# Side-chain swaps in a minibinder against aspartate carbamoyltransferase

An arginine on a loop marked this site on aspartate carbamoyltransferase from Pseudomonadota, alongside a patch of strands and one face of a helix. The binder was a 63-residue helical protein. All structures and changes in binding described here were computed, and none was measured in an experiment.

Target: MLKTTTSSLVLLTCVSGVNAQAMDHSRMDHGARMATMALGQRQAEVAQRGKDVMPFSLAATTHIFTKTAQGGVQQVVVKDVRDAEQVRLTRLHLQEIRDQFLKGDFSGPTRIHGQDMPGLAELKAARPGQIVITYKDIDKGAELSYATGNGSLASALHQWFDAQLTDHGKDAMAGHAGHGDTKKP

Starting binder: SFYALILEIVRTAERGDLRETLAQLAELFRRMAEEPEGEETPEERAFIAAHAARILADVLRRQ

Folding the sequences together gives this model.
């Protein structure tokens, strides 16, 4: 008569299977931690290089990148409402980079993020006027609006915005064009 | 080119020179009607025209 002895062997096999499963999860957790550390190192490098290009404090500001159908909107807002000097420096810098970008000069982003930044080669190749860039003062900061009738350049702007969001980490956030459901007219 | 024109119009409008902005807008629209081809794609020309019309609307709103 066959007894439940086979059931005992299955229990030993289940214990071995649980150990193998735990080891797989541990390896996946290790890979995720290594990727997070590499991203953190990248973001720290970007912040350090930014000190040579941006006169305002990256840590004192929030960079908001909102994609639009024709390009996007970049806003830089100072975190401390009392810091008028950071607001002044932010506004001066955004006016300066707008003029540089209109001339095809993207050397600032290149110094901060490197020449391989997604979308940047296409933006550098744009003819003056293909991308219309407008400046506006906003509350506690400044805004650049980018617009183009060229589909490849609009896509390049979107890729460039995504890369900036990644590189700046907690100092940047995505905006939402449809977020106006919570805004008053 | 129309690229150069729209760039200059944007800069003039930002300086607040409304008379010159209107003169440049009139020249842009006149040239677009008279010059059916250029280095701009049809989509880029439509964009330039639409953006120029928005600048014109802004100027009129400030009057």
């Amino acid at each position: 008569m066959l007894k439940t002895t086979t059931s005992s062997l299955v229990l030993l096999t289940c214990v071995s299977g649980v150990n193998a499963q735990a080891m797989d999860h541990s390896r996946m957790d290790h890979g995720a931690r290594m990727a997070t550390m590499a991203l953190g190192q990248r973001q720290a490098e970007v912040a350090q290089r930014g000190k040579d290009v941006m006169p305002f404090s990256l840590a004192a500001t929030t960079h908001i990148f909102t994609k639009t159908a024709q390009g996007g909107v970049q806003q830089v807002v100072v975190k401390d409402v009392r810091d008028a000097e950071q607001v002044r420096l932010t506004r001066l810098h955004l006016q300066e980079i707008r003029d540089q970008f209109l001339k095809g000069d993207f050397s600032g982003p290149t110094r901060i993020h490197g020449q391989d930044m997604p979308g940047l080669a296409e933006l550098k190749a744009a003819r003056p006027g293909q991308i219309v860039i407008t400046y506006k003062d906003i509350d506690k900061g400044a805004e650049l609006s980018y617009a183009t009738g060229n589909g490849s350049l609009a896509s390049a702007l979107h890729q460039w915005f995504d890369a900036q969001l990644t590189d700046h980490g907690k100092d940047a956030m995505a905006g939402h064009a449809g977020h106006g459901d919570t805004k008053k007219p | 080119s129309f690229y150069a024109l729209i760039l200059e119009i944007v800069r003039t409008a930002e300086r607040g020179d409304l008379r010159e902005t209107l003169a440049q807008l009139a020249e842009l629209f006149r040239r677009m009607a008279e010059e059916p081809e250029g280095e701009e794609t049809p989509e880029e020309r439509a964009f330039i025209a639409a953006h120029a019309a928005r600048i014109l609307a802004d100027v009129l709103r400030r009057q």

That arginine, the target's Arg127, paired with Glu39 in a binder loop. The binder's first helix reached from target Gln130 to Arg98, while its third lay against target Val132 and the loop around Gly149. Each mutant was compared with the reference, meaning the best design up to that point.

## Glu14Asn/Glu44Leu

Glu14Asn/Glu44Leu scored far below the starting design. Binder Glu14 had formed a salt bridge with target Arg98, and Glu44 had hydrogen-bonded to target Gln130 and Asn150. The mutant could not be placed reliably, and the loss of either carboxylate might have been responsible.

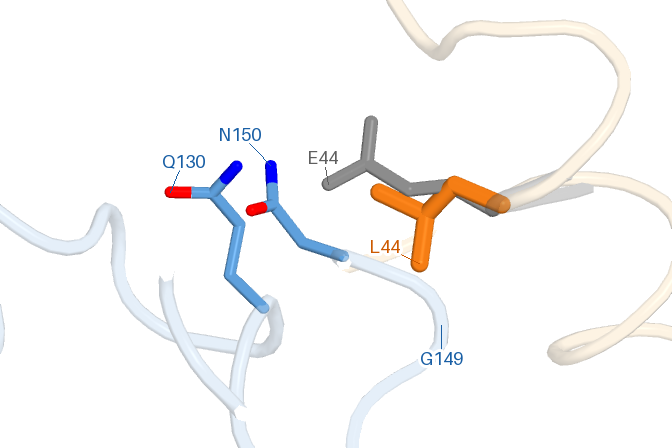
Glu44Leu overlaid on the earlier pose, with the old side chain gray, the new one orange, and target Gln130, Gly149 and Asn150 blue. The close-ups each come from a single predicted structure, whose polar contacts are dashed; the text goes by what most predictions agree on, which may be fewer bonds.

## Glu39Tyr

Predicted binding was far weaker with Glu39Tyr. A neutral ring in this binder loop could not reproduce the salt bridge to target Arg127, which may explain why no dependable binding arrangement emerged.

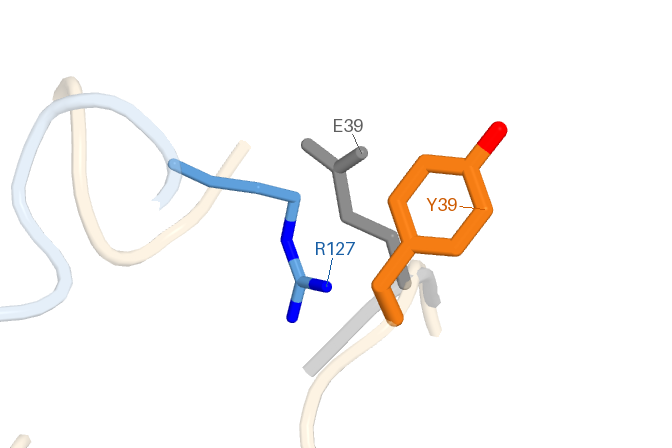
Glu39Tyr beside target Arg127.

## Arg11Leu

Arg11Leu scored above the starting design and became the reference. On the binder's first helix, arginine had grazed target Arg98 and Leu102, whereas leucine brushed only Leu102. Such faint contacts explained little, though removing a positive charge near Arg98 plausibly eased repulsion.

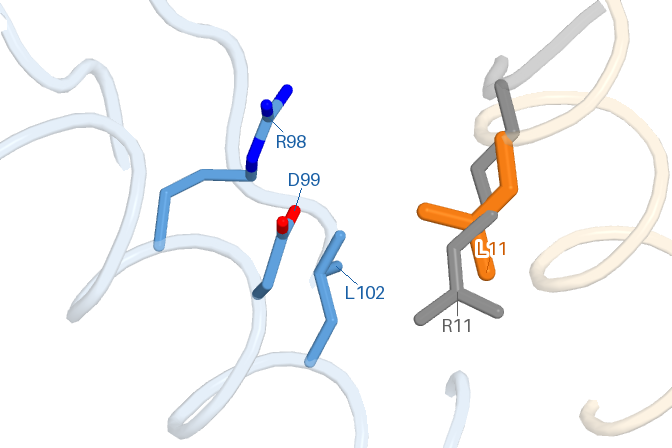
Arg11Leu with target Arg98, Asp99 and Leu102.

## Tyr3Gly

Tyr3Gly left predicted binding about level and was not kept. Tyrosine had rested against target Arg127, Gly129 and Gln130, hydrogen-bonding to the last, while glycine hardly reached that loop. Binder Glu39 lost its salt bridge, and Glu44 its hold on target Gly149 and Asn150. New contacts from binder Leu7 to target Gly129 and binder Glu14 to target Tyr135 may have compensated.

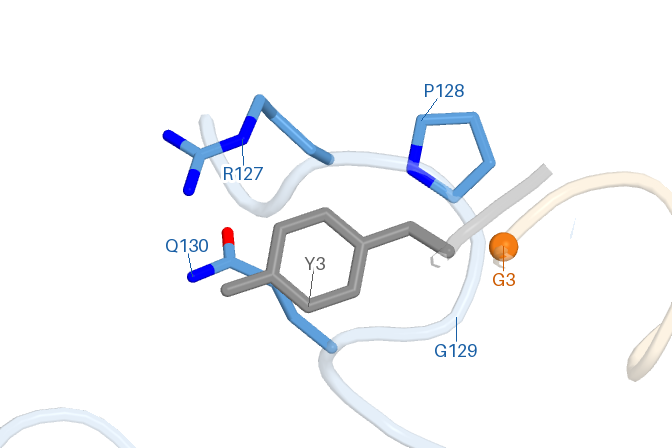
Tyr3Gly along the target loop from Arg127 to Gln130.

## Leu7Gln

Leu7Gln strengthened predicted binding and joined Leu11 in the reference. Leucine had lain against target Leu102 and Pro128. Glutamine kept the Leu102 contact, reached Val132 and hydrogen-bonded to the target backbone at Ile133, so its amide probably suited an available polar group on the strand. Farther along the first helix, binder Val10 and Glu14 settled against target Thr134 and Tyr135, respectively.

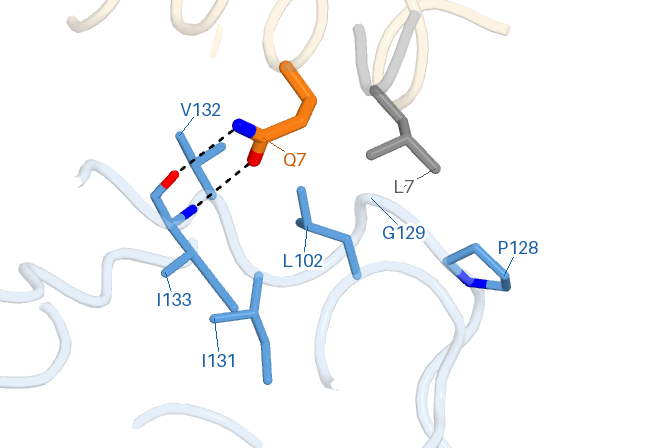
Leu7Gln with target Leu102, Pro128, Val132 and Ile133.

## Glu39Gln/Phe47Tyr

The Glu39Gln/Phe47Tyr mutant fell far below the reference, and its placement was uncertain. Glutamine removed the charge facing target Arg127. Tyrosine added a hydroxyl to a third-helix ring that had nestled among target Gln70, Val132, Ala147, Thr148 and Gly149. Either swap could have been costly.

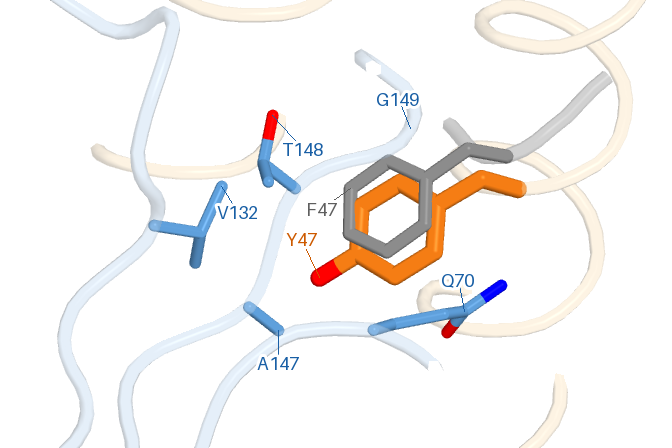
Phe47Tyr among target Gln70, Val132 and Ala147 to Gly149.

## Glu44Gln

Glu44Gln made predicted binding far weaker. From the binder's third helix, glutamate had fitted against target Gly149 and Asn150 and hydrogen-bonded to Gln130 and Asn150. Glutamine, although nearly the same size, held no lasting contact, suggesting that these target amides favored a charged hydrogen-bond acceptor.

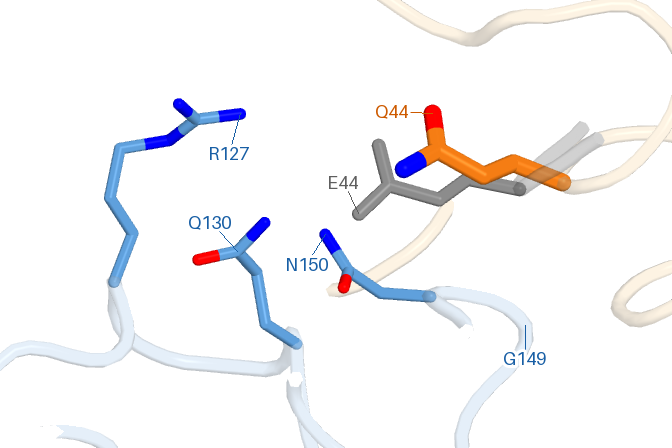
Glu44Gln with target Arg127, Gln130, Gly149 and Asn150.

## Glu39Gly/Glu44Asp

Glu39Gly/Glu44Asp scored below the reference. Glycine gave up the salt bridge and only skimmed target Arg127. Aspartate kept the charge but lost the hydrogen bonds to target Gln130 and Asn150, just grazing Gly149. It probably lacked reach, although the two losses could not be separated.

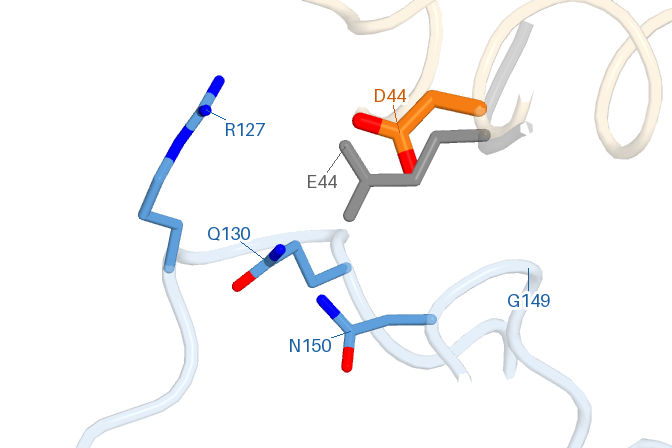
Glu44Asp with target Arg127, Gln130, Gly149 and Asn150.

## Phe47Arg

With Phe47Arg, predicted binding was far weaker, and no trustworthy complex emerged. The binder's phenyl ring had covered the patch around target Val132 and Ala147. A flexible, charged side chain was presumably a poor match for those small nonpolar groups.

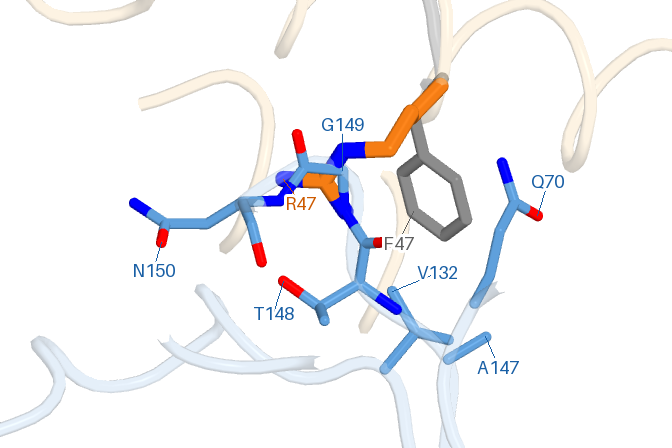
Phe47Arg overlaid on the earlier pose, near target Gln70, Val132 and Ala147 to Asn150.

## Tyr3Ser/Ile6Leu

Tyr3Ser/Ile6Leu scored above the reference, and both swaps were carried forward. Serine stayed against target Gly129 but released Gln130. Leucine sat against target Val132, which isoleucine had scarcely reached, and binder Glu44 gained a salt bridge to target Arg127. Less bulk at position 3 and different branching at position 6 may together have improved the first helix's fit.

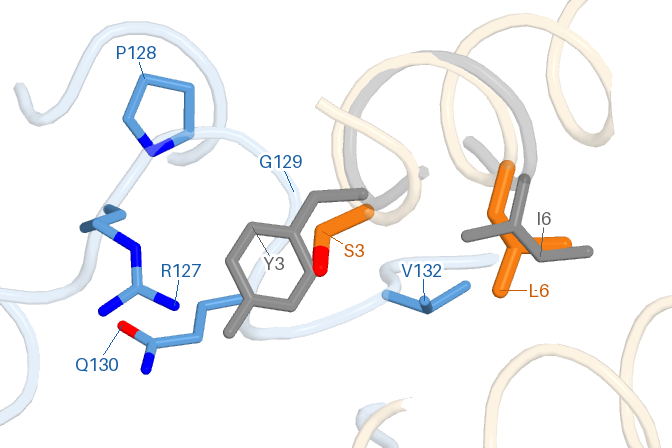
Tyr3Ser/Ile6Leu with target Arg127 to Gln130 and Val132.

## Glu43Gln/Phe47Ile

Predicted binding weakened sharply with Glu43Gln/Phe47Ile, and the binder's position became unclear. Binder Glu43 had only brushed target Gly149, whereas Phe47 had spanned the patch from target Val132 to Gly149. Replacing that flat ring with a smaller, branched group seemed the likelier cause, but was not tested alone.

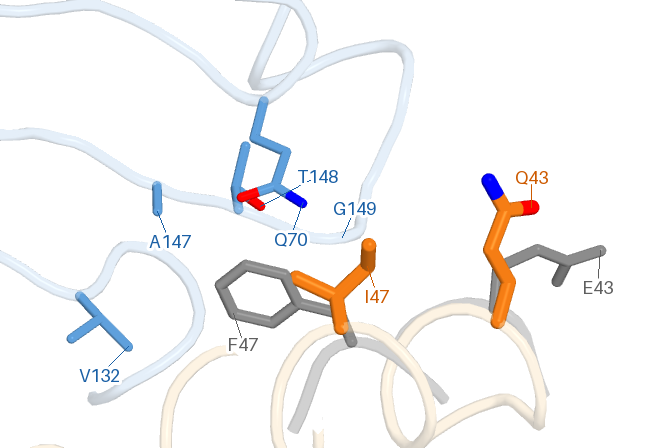
Glu43Gln/Phe47Ile with target Gln70, Val132 and Ala147 to Gly149.

## Ser3Phe/Arg19Glu

Ser3Phe/Arg19Glu landed far below the reference. Phenylalanine kept serine's contact with target Gly129 and added Gln130, while binder Gln7 regained target Val132. Position 19, on the binder's second helix, had no stable target partner before or after. The contacts did not explain the drop.

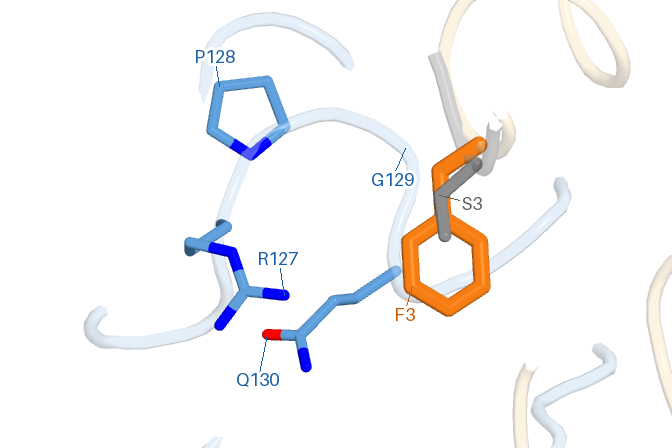
Ser3Phe beside target Arg127 to Gln130.

## Glu14Tyr/Glu43Leu

Glu14Tyr/Glu43Leu gave far weaker predicted binding, with no reliable placement. Binder Glu14 had paired with target Arg98 and leaned on Tyr135, while Glu43 lay at the fringe near target Gly149. Losing the salt bridge was a plausible cause, though both swaps removed a negative charge.

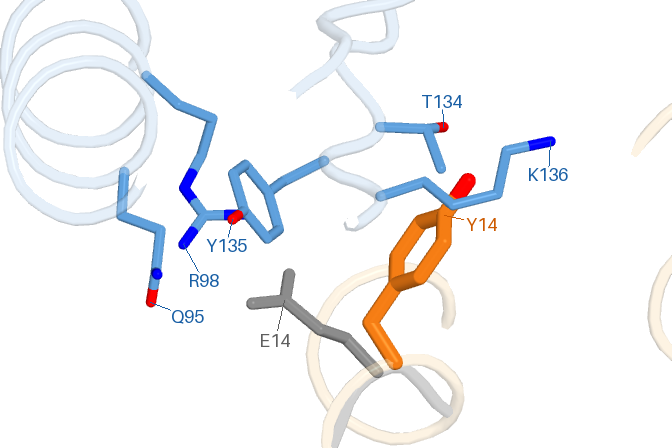
Glu14Tyr overlaid on the earlier pose, near target Gln95, Arg98 and Tyr135.

## Glu44Asp/Arg54Lys

The Glu44Asp/Arg54Lys mutant scored below the reference. Aspartate retained the salt bridge to target Arg127 but lost Gln130, Gly149 and Asn150, and binder Glu39 lost its backbone hydrogen bond with Arg127. Lysine grazed target Gln70, where arginine had held no regular contact. Charge without length again appeared insufficient at position 44.

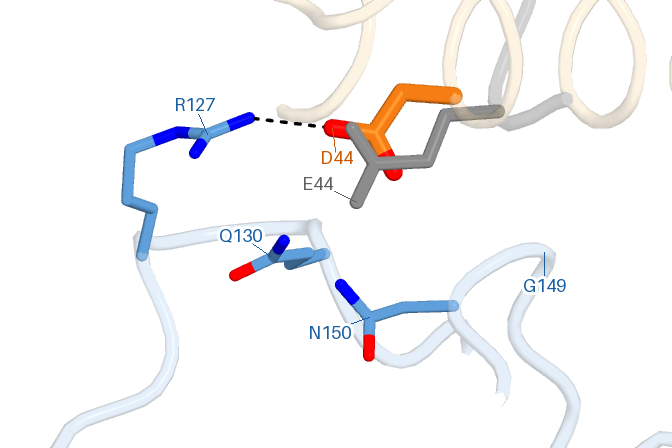
Glu44Asp near target Arg127, Gln130, Gly149 and Asn150.

## Ser3Gly/His51Phe

Predicted binding was stronger with Ser3Gly/His51Phe, which became the reference. Glycine loosened the contact with target Gly129. On the binder's third helix, phenylalanine lay against target Val132 as histidine had. A less polar ring may have suited the valine better, but neither swap could be credited alone.

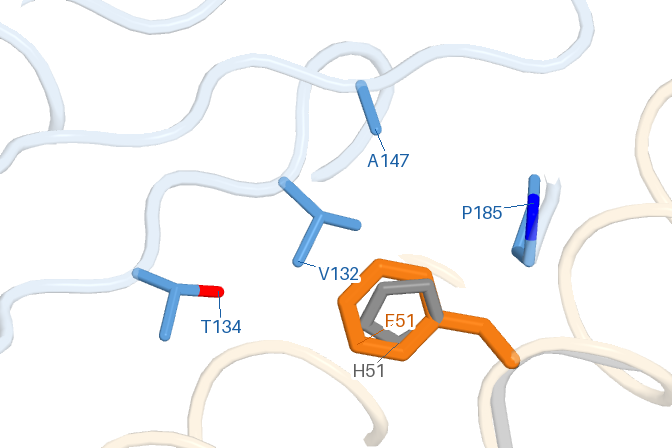
His51Phe with target Val132, Thr134, Ala147 and Pro185.

## Arg54Gln

Arg54Gln scored about even with the reference and was not adopted. Neither side chain engaged the target consistently from this third-helix position, in keeping with a minor role for its charge.

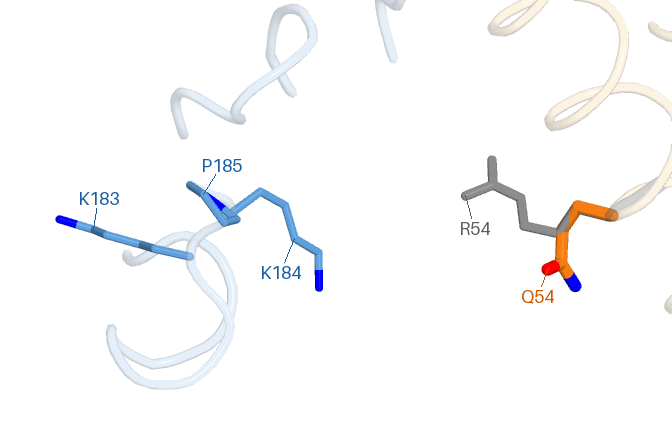
Arg54Gln with target Lys183, Lys184 and Pro185.

## Glu39Tyr/Phe47Gln

Glu39Tyr/Phe47Gln weakened predicted binding. Tyrosine leaned on target Arg127 without glutamate's salt bridge or backbone hydrogen bond. Glutamine kept target Thr148 and Gly149 but lost Gln70, Val132 and Ala147, although binder Gln7 picked up Val132. Both charge pairing and nonpolar coverage probably suffered. Why the drop was milder than for Glu39Tyr alone, on an earlier reference, remained unclear.

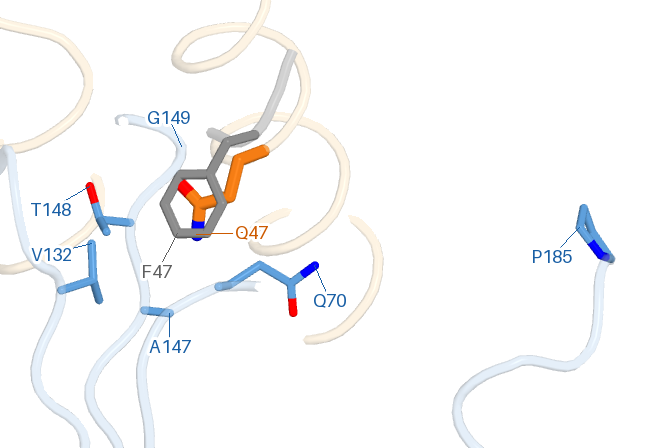
Phe47Gln with target Gln70, Val132 and Ala147 to Gly149.

## The best design and what the predictions favored

The Ser3Gly/His51Phe mutant was best overall. It differed from the start by Tyr3Gly/Ile6Leu/Leu7Gln/Arg11Leu/His51Phe, with far stronger predicted binding and a confidently modeled interface.

Final binder: SFGALLQEIVLTAERGDLRETLAQLAELFRRMAEEPEGEETPEERAFIAAFAARILADVLRRQ

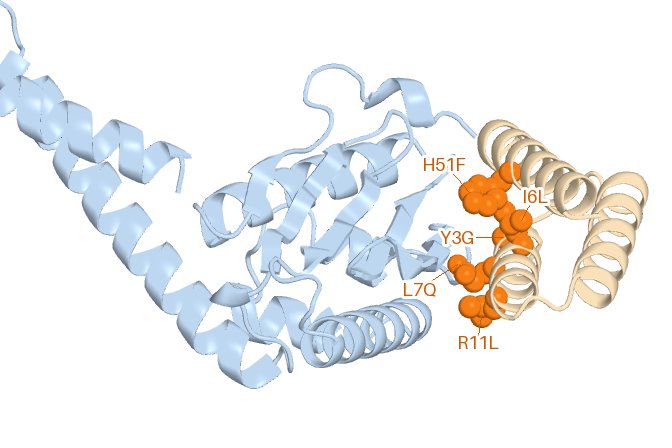
The whole final complex, with the target pale blue, the binder pale orange and side chains that differ from the start as orange spheres.

The predictions favored glutamates at binder positions 39 and 44, facing target Arg127, and at position 14, facing target Arg98. Glu44 appeared to need both its charge and its reach to target Gln130 and Asn150. The support for Glu14 came only from paired swaps.

Around target Val132, the preferred binder residues were nonpolar: Leu6, Phe47 and Phe51, with Val10 nearby on target Thr134. Leu6 and Phe51 each arrived with a smaller residue at position 3, where bulk seemed unnecessary. Binder Gln7 supplied a hydrogen bond to the target strand, and leucine was preferred over arginine at position 11, beside target Arg98.

The changes to avoid, as far as the models showed, were neutralizing the interface glutamates, shortening Glu44 and replacing Phe47, most clearly with a charged side chain such as arginine.